# A nanobody against an ASCH domain-containing protein

A lysine, flanked in sequence by two arginines, projects from a helix of this ASCH domain-containing protein. The site around it combines that positive charge with strands and loops bearing leucine, methionine and tyrosine.

Target sequence: MRYEMGLYNKPFQSIQLGKKVYEVRLYDRKRQLIKQDDEIVFTNLTTAETMAVKVTEIKRYESFKAMYEQIDKKLFDCEELSIKEMLESTYGIYTKEQEKEWGTVAIGVEVIK

Starting nanobody (VHH): DVQLVESGGGLVQPGGSLRLSCAASGFTSRNAAMGWFRQAPGKEREFIGAIRLPGDYEYYAISERGRFTISRDNSKNTLYLQMNSLRPEDTAVYYCAANDFGELEDLVLGQADYWGQGTLVTVSS

Predicted starting complex, target first:
Amino acid sequence: MRYEMGLYNKPFQSIQLGKKVYEVRLYDRKRQLIKQDDEIVFTNLTTAETMAVKVTEIKRYESFKAMYEQIDKKLFDCEELSIKEMLESTYGIYTKEQEKEWGTVAIGVEVIK
Amino acid sequence: DVQLVESGGGLVQPGGSLRLSCAASGFTSRNAAMGWFRQAPGKEREFIGAIRLPGDYEYYAISERGRFTISRDNSKNTLYLQMNSLRPEDTAVYYCAANDFGELEDLVLGQADYWGQGTLVTVSS
């Protein structure tokens, strides 16, 4: 299957350069449809540029904290941040109520050439 | 049953201002994202801006920065679009849109779970 998702400029470029390997989202109804070997077309919400990626894996966690403690920060392109700083950024996007309701997912991605 | 009802459209002179409202009801989640789109005659629907709830995070299309402001009254479940310095090219049907689960990025791409009926704004001298 092929899905469309949006990214802000910094994470878009990070995935494009191969620095960010996992995209982080709530495991909401739309993300629950995405399976390994599916394709995602990311749209850069700032520039309108697109890139296609293959889903290499789906990793589910009950919380963003659990996810960040189990996956190397380098794979989120966050090597320079503490887990506390990563969580502060994440909770600027998502609420704890959403996290509790849906859980979280790390979507492994690889750019399709 | 989610319902979105826009109001406040009408005729306005170039340079004028107008505030649109979107009354929302029936959401199953408190964490919805809501936004505004418009469609001019013969054109594709265009994203204007959105707000993620319950927070106040706002995102606007680059072309609309500075003239349009989105806000929400959470106590009334009402989304607003304040439009200033209106131009004839702003003439369009304006739509409210929402996702029940709060993914603002989906709204920016026009992937909304719910749409209102639209309200017409005409900017003409």
């Amino acid at each position: 299957m092929r899905y469309e998702m949006g990214l802000y400029n910094k994470p878009f470029q990070s995935i494009q350069l191969g620095k960010k390997v996992y995209e982080v989202r709530l495991y909401d109804r739309k993300r629950q449809l995405i399976k390994q070997d599916d394709e995602i077309v990311f749209t850069n919400l700032t520039t309108a540029e697109t890139m296609a990626v293959k889903v290499t894996e789906i990793k589910r966690y009950e919380s963003f904290k659990a996810m960040y403690e189990q996956i190397d920060k380098k794979l989120f392109d966050c090597e320079e941040l503490s887990i506390k700083e990563m969580l502060e950024s994440t909770y600027g996007i998502y609420t704890k109520e959403q996290e509790k309701e849906w859980g979280t997912v790390a979507i492994g991605v690889e750019v399709i050439k | 049953d989610v319902q979105l009802v826009e109001s406040g459209g009408g005729l306005v002179q170039p340079g004028g201002s107008l505030r649109l409202s979107c009354a929302a009801s029936g959401f199953t989640s408190r964490n919805a994202a809501m936004g505004w789109f418009r469609q001019a005659p013969g054109k594709e629907r265009e994203f204007i801006g959105a707000i993620r709830l319950p927070g106040d995070y706002e995102y606007y299309a680059i072309s609309e920065r500075g003239r349009f402001t989105i806000s929400r009254d959470n106590s009334k479940n009402t989304l607003y679009l304040q439009m200033n310095s209106l131009r004839p090219e702003d003439t369009a049907v304006y739509y409210c849109a929402a996702n029940d689960f709060g993914e603002l990025e989906d709204l920016v791409l026009g992937q909304a779970d719910y749409w209102g009926q639209g309200t017409l704004v005409t900017v003409s001298s």

The structures and binding outcomes described here were predicted by a model, and experiments might show otherwise. Numbering runs sequentially along each chain, without an antibody scheme.

At the start, the binder's CDR3 reached from the target's basic K30 and R31 to its M5 and L45, while CDR2 met the target loops carrying Y8, L45 and T95. Each step mutated the parent sequence, meaning the best design up to that point.

## The surface around target L45

The first step, L109I in CDR3, gave a poorer predicted binder. The leucine had rested against target M5, T43 and L45. Isoleucine is just as hydrophobic but branches nearer the backbone. The model could not place this variant reliably, so no new contacts were available to explain the result.

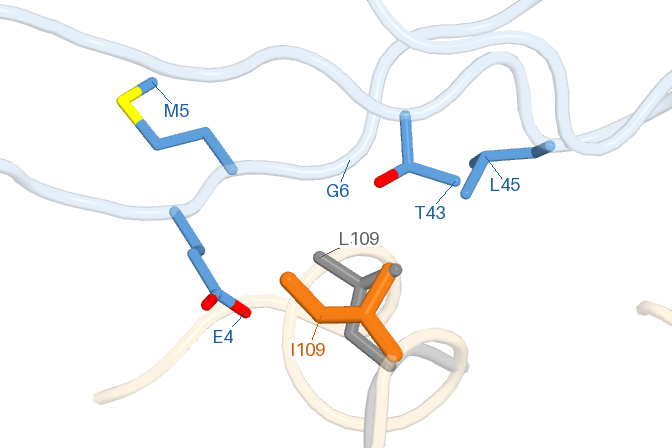
L109I beside target M5, T43 and L45, with the old side chain in gray, the new one in orange and target residues in blue. Only one of the repeated predictions is pictured each time, with dashes for its possible hydrogen bonds; the text follows the consensus of the predictions, so the two can differ.

E105H+V108I, both in CDR3, was favored by the calculation and became the parent sequence. H105 kept the glutamate's contacts with target G6, Y8 and L45 and added R25. I108 lay against target L45 as valine had, and binder L109 now reached target G6. An imidazole ring may suit this partly nonpolar surface better than a carboxylate, though either mutation could have supplied the gain.

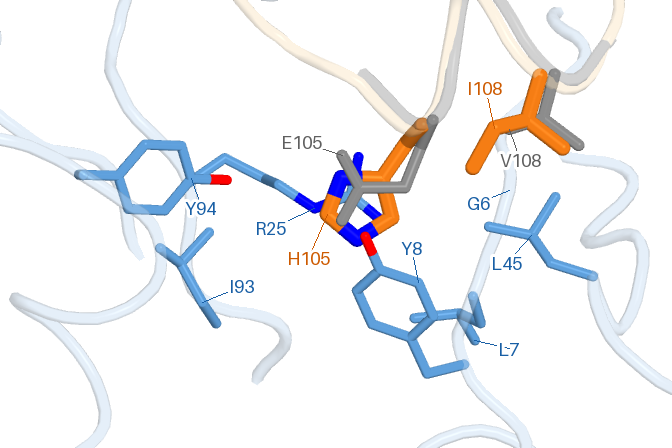
E105H+V108I among target G6, Y8, R25 and L45.

## The basic helix and the CDR2 contacts

With E103M+D106Y, the nanobody was far less likely to bind, by the model. In CDR3, E103 had formed salt bridges with target R25 and R31 and a hydrogen bond with Y94, while D106 had paired with target K30 and R31. The variant had no dependable pose, plausibly because neutral side chains left this basic patch without its acidic partners.

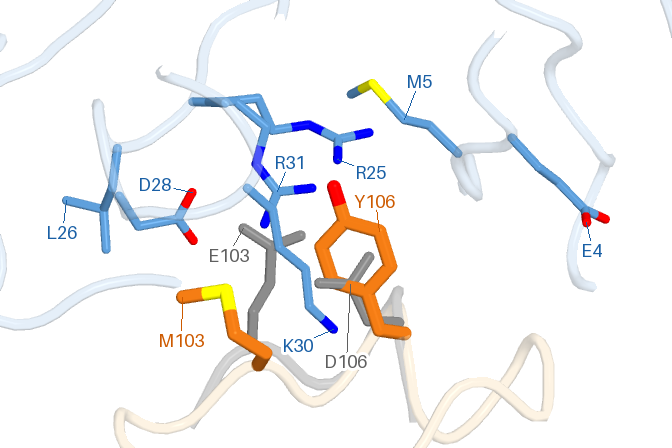
E103M+D106Y laid onto the earlier design's pose, near target R25, K30 and R31.

The CDR2 pair R52Q+Y59L was strongly disfavored by the calculation. R52 had hydrogen-bonded to the backbone of target I93, and Y59 to that of target L45 while leaning on Y8. Glutamine has less reach than arginine, and leucine lacks both ring and hydroxyl. Either loss may explain why no convincing complex emerged.

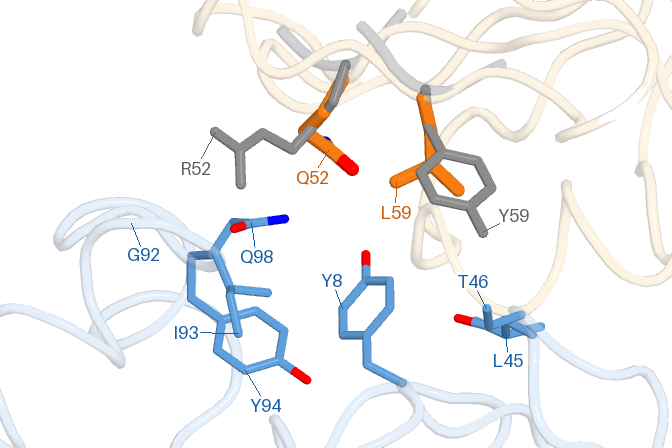
R52Q+Y59L with target Y8, L45 and I93.

N99E in CDR3 made a better predicted binder and was carried forward. The asparagine had no lasting partner on the target, whereas glutamate formed a salt bridge with K30. Binder D113 also paired with that lysine and binder F101 met target D28, although E103 lost its bridge to target R31. Added negative charge beside the lysine probably accounted for the gain.

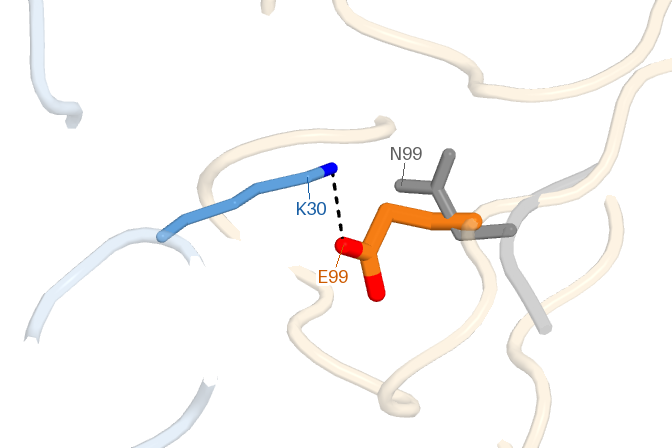
N99E beside target K30.

## CDR3 along the strands and adjoining loops

L104F+L109I was disfavored by the calculation. Binder position 104 only grazed target Y8 with either side chain, so the aromatic ring found little use. I109 kept target E4, M5 and G6 but lost T43 and L45. Among other shifts, binder Y59 left target Y8, and binder F101 left target D28 and K30. Thinner packing may have outweighed the hydrogen bonds gained by binder N31 and Y59.

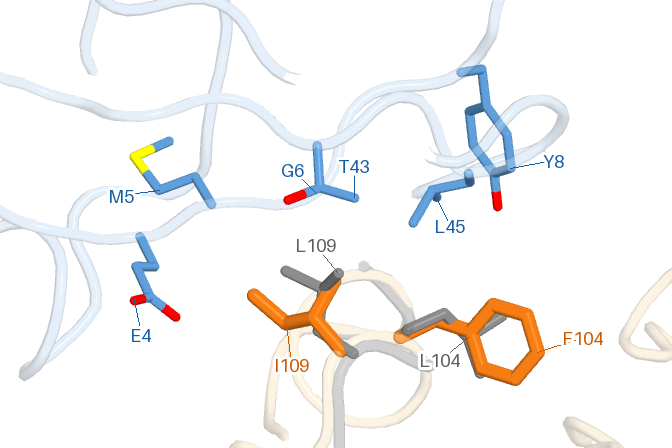
L104F+L109I near target M5, Y8, T43 and L45.

L109I alone, now in the updated parent sequence, left the nanobody about as likely to bind, by the model, and was not kept. Isoleucine touched target M5, G6 and T43 but no longer E4 or L45, and binder D106 lost its salt bridge to target K30. Set beside the first step, this suggested that the cost of isoleucine depended on the surrounding sequence.

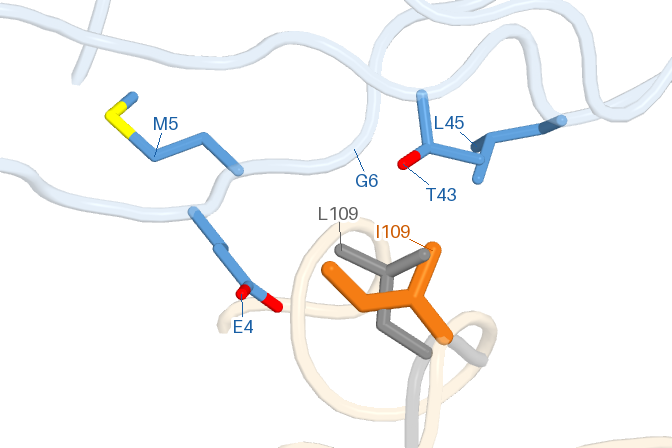
L109I against target E4, M5, G6, T43 and L45.

Combining E103D+L109I produced a poorer predicted binder. The shorter D103 kept the hydrogen bond to target Y94 and gained a salt bridge with R31, but stopped packing against the tyrosine. I109 lost target T43 and L45, and binder H105 also drew away from L45. Looser packing in both regions may have been responsible.

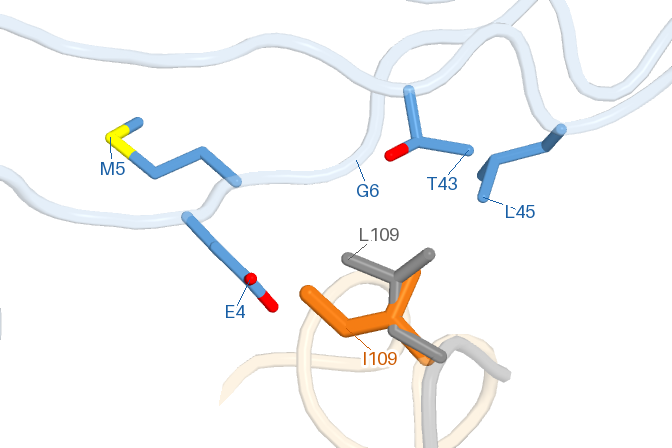
The L109I mutation of this pair, with target M5, T43 and L45.

## The surface around target R29, Y94 and Q98

After F101R+G102M in CDR3, binding was less likely, by the model. The phenylalanine had lain against target D28, R29, K30 and W102, while arginine merely brushed R29 and Q98. The backbone hydrogen bond to target Q98 passed from binder position 101 to M102, and binder D113 lost its bridge to target K30. Trading a ring for a positive charge beside a basic stretch was a plausible cause, though it was not tested alone.

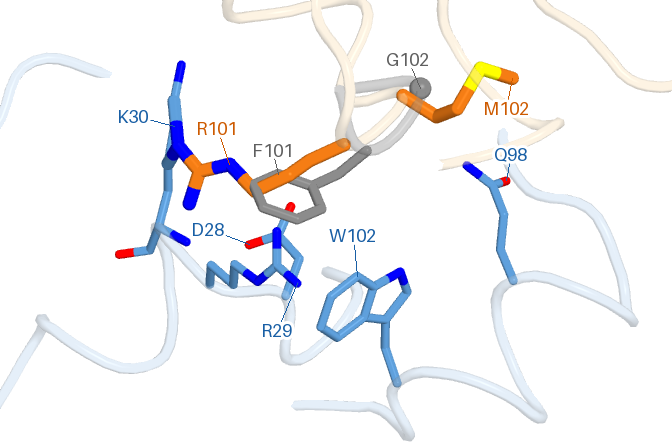
F101R+G102M near target R29, K30, Q98 and W102.

The calculation disfavored E103L. Leucine touched target D28 and removed the glutamate's like-charge approach to it, but gave up both hydrogen bonding and packing with target Y94. Binder H105 also lost target G6 and R25. The polar contact was apparently worth more than relief from repulsion.

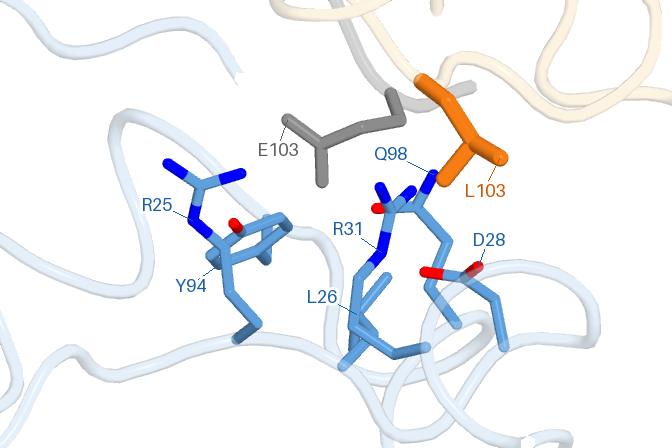
E103L among target R25, D28, R31 and Y94.

N31P in CDR1 yielded a better predicted binder and entered the parent sequence. The asparagine had touched target Q98 and hydrogen-bonded to target E101, yet proline made no persistent contact. Elsewhere, binder R52 and Y59 gained hydrogen bonds to the target backbone at G92 and L45, respectively, while binder F101 lost some packing. Proline restricts the backbone and may have helped indirectly, since its own contacts offered no explanation.

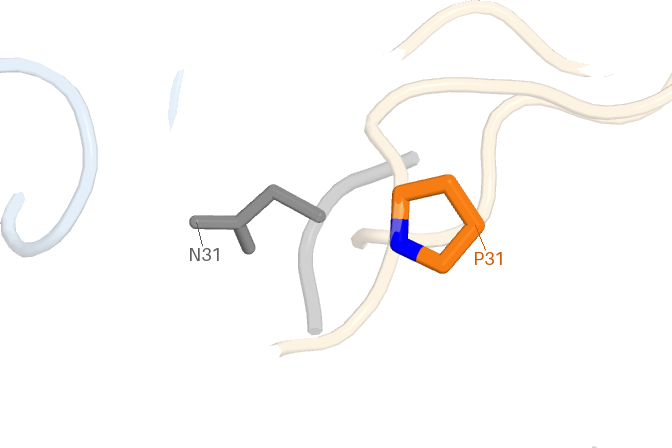
N31P, with the old binder laid onto the new pose and no target residue near enough to be drawn.

## Charged partners of target R29, K30 and R31

E99D left the nanobody less likely to bind, by the model. Aspartate still formed the salt bridge with target K30, but its neighbors shifted. Binder F101 lost a backbone hydrogen bond to target R29 and E103 its bridge to target R31, even as F101 and D106 gained contacts with K30. The shorter acid may have pulled CDR3 out of position, although the evidence was mixed.

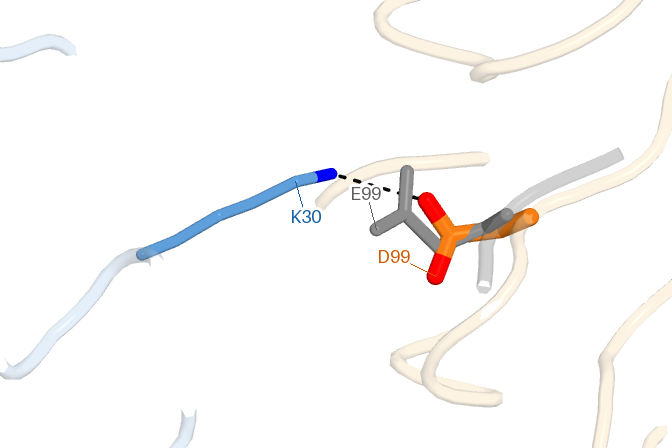
E99D next to target K30.

Y57F+F101D, spanning CDR2 and CDR3, was a poorer predicted binder. Binder position 57 went from a glancing contact with target Y8 to no consistent contact. D101 made a salt bridge with target R29 and touched W102, but the main-chain hydrogen bond to R29 disappeared, as did the bond from binder H105 to target G6. An exposed ion pair competes with water and may have been inadequate compensation.

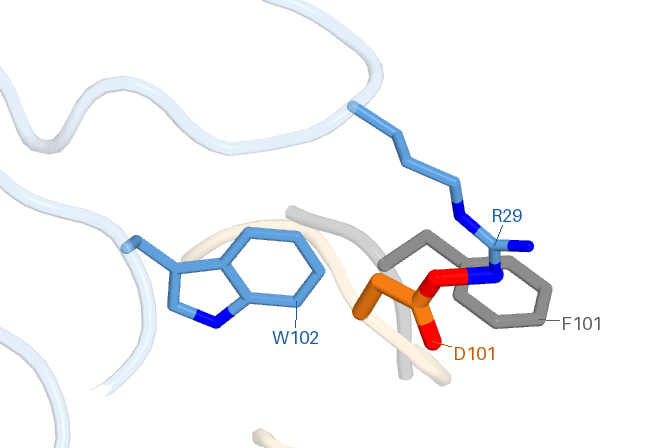
The F101D mutation with target R29 and W102.

D106E+L109G was heavily disfavored by the calculation. D106 had rested on target K30 and paired with R31, and L109 had covered target E4, M5, T43 and L45. The variant could not be placed with confidence. Glycine removed the hydrophobic side chain and glutamate moved the charge outward, so both CDR3 footholds may have suffered.

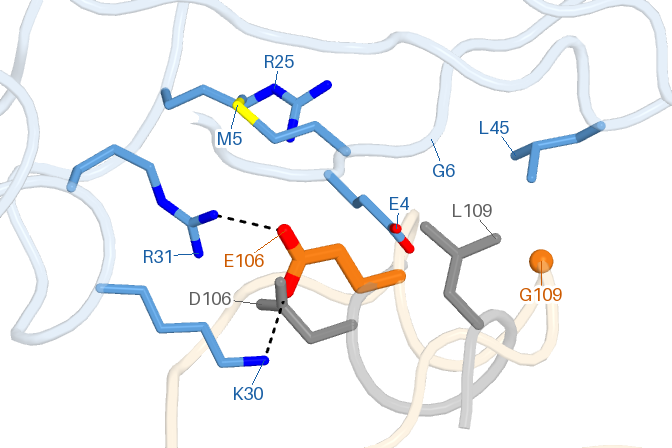
D106E+L109G with target M5, K30, R31 and L45.

## Target Y94 and the CDR2 edge

G55N+E103D made the nanobody more likely to bind, by the model, and both mutations were kept. Position 55 in CDR2 had no stable target contact before or after. D103 retained the hydrogen bond and packing with target Y94 but lost the salt bridges to R25 and R31. Meanwhile, framework I62 met target T46 and binder H105 met target R25. Since E103D had also appeared in a disfavored pair, the gain could not be assigned to it alone.

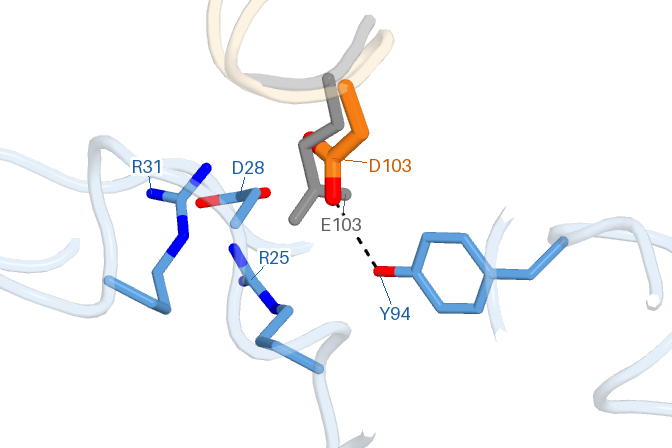
The E103D mutation among target R25, D28, R31 and Y94.

P54Y+D103L gave a much poorer predicted binder. P54 in CDR2 had sat against target T95, and D103 had engaged target Y94. No reliable pose remained, so bulk at position 54 and the missing carboxylate at 103 were both possible causes.

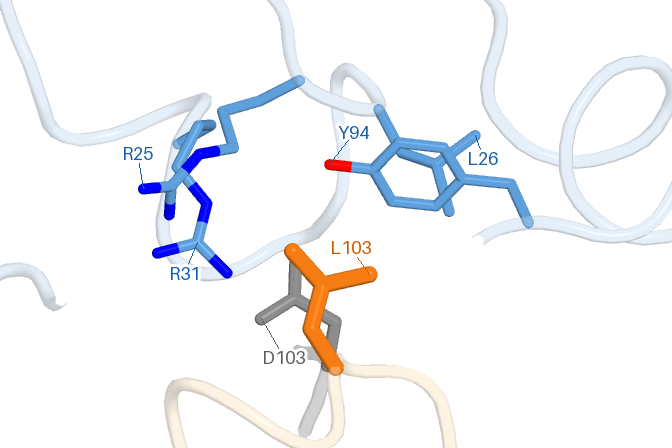
The D103L mutation near target R25, R31 and Y94.

D103I on its own was strongly disfavored by the calculation. Isoleucine still touched target Y94, but its side chain could not hydrogen-bond to it. Binder I62 and H105 lost target T46 and R25, respectively, although binder Q111 gained a hydrogen bond to the backbone of target E4. As with leucine, a nonpolar group seemed ill suited to these polar surroundings.

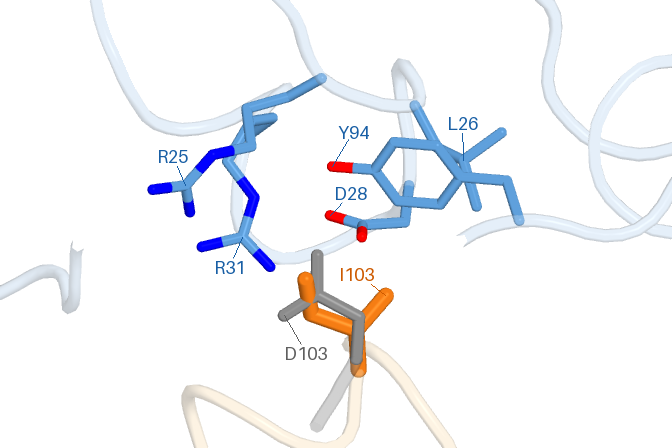
D103I with target R25, D28, R31 and Y94.

## The whole interface

The best design was N31P+G55N+N99E+E103D+E105H+V108I, a far better predicted binder than the start, with a confidently modelled interface.

Final sequence: DVQLVESGGGLVQPGGSLRLSCAASGFTSRPAAMGWFRQAPGKEREFIGAIRLPNDYEYYAISERGRFTISRDNSKNTLYLQMNSLRPEDTAVYYCAAEDFGDLHDLILGQADYWGQGTLVTVSS

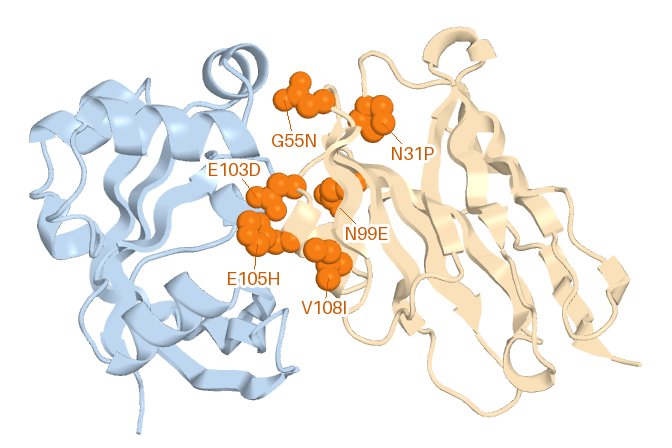
The final complex, with the target in pale blue, the binder in pale orange and side chains that differ from the start as orange spheres.

The predictions favored an acidic CDR3 facing the target's basic helix, with E99 and D113 at K30 and D106 at R31. Length mattered as well as charge, since glutamate outperformed aspartate at binder position 99. At position 103 they favored an acid able to hydrogen-bond to target Y94, even with target D28 nearby.

On the less polar side, the preferred design set H105, I108 and L109 around target L45. It kept F101 against target R29, preserved the CDR2 contacts of R52, P54 and Y59, and carried proline at binder position 31. The calculations argued most directly against nonpolar residues at 103 and gave no reason to prefer isoleucine at 109. Charged residues at 101 and glycine at 109 also appeared only in disfavored designs, though always alongside another mutation.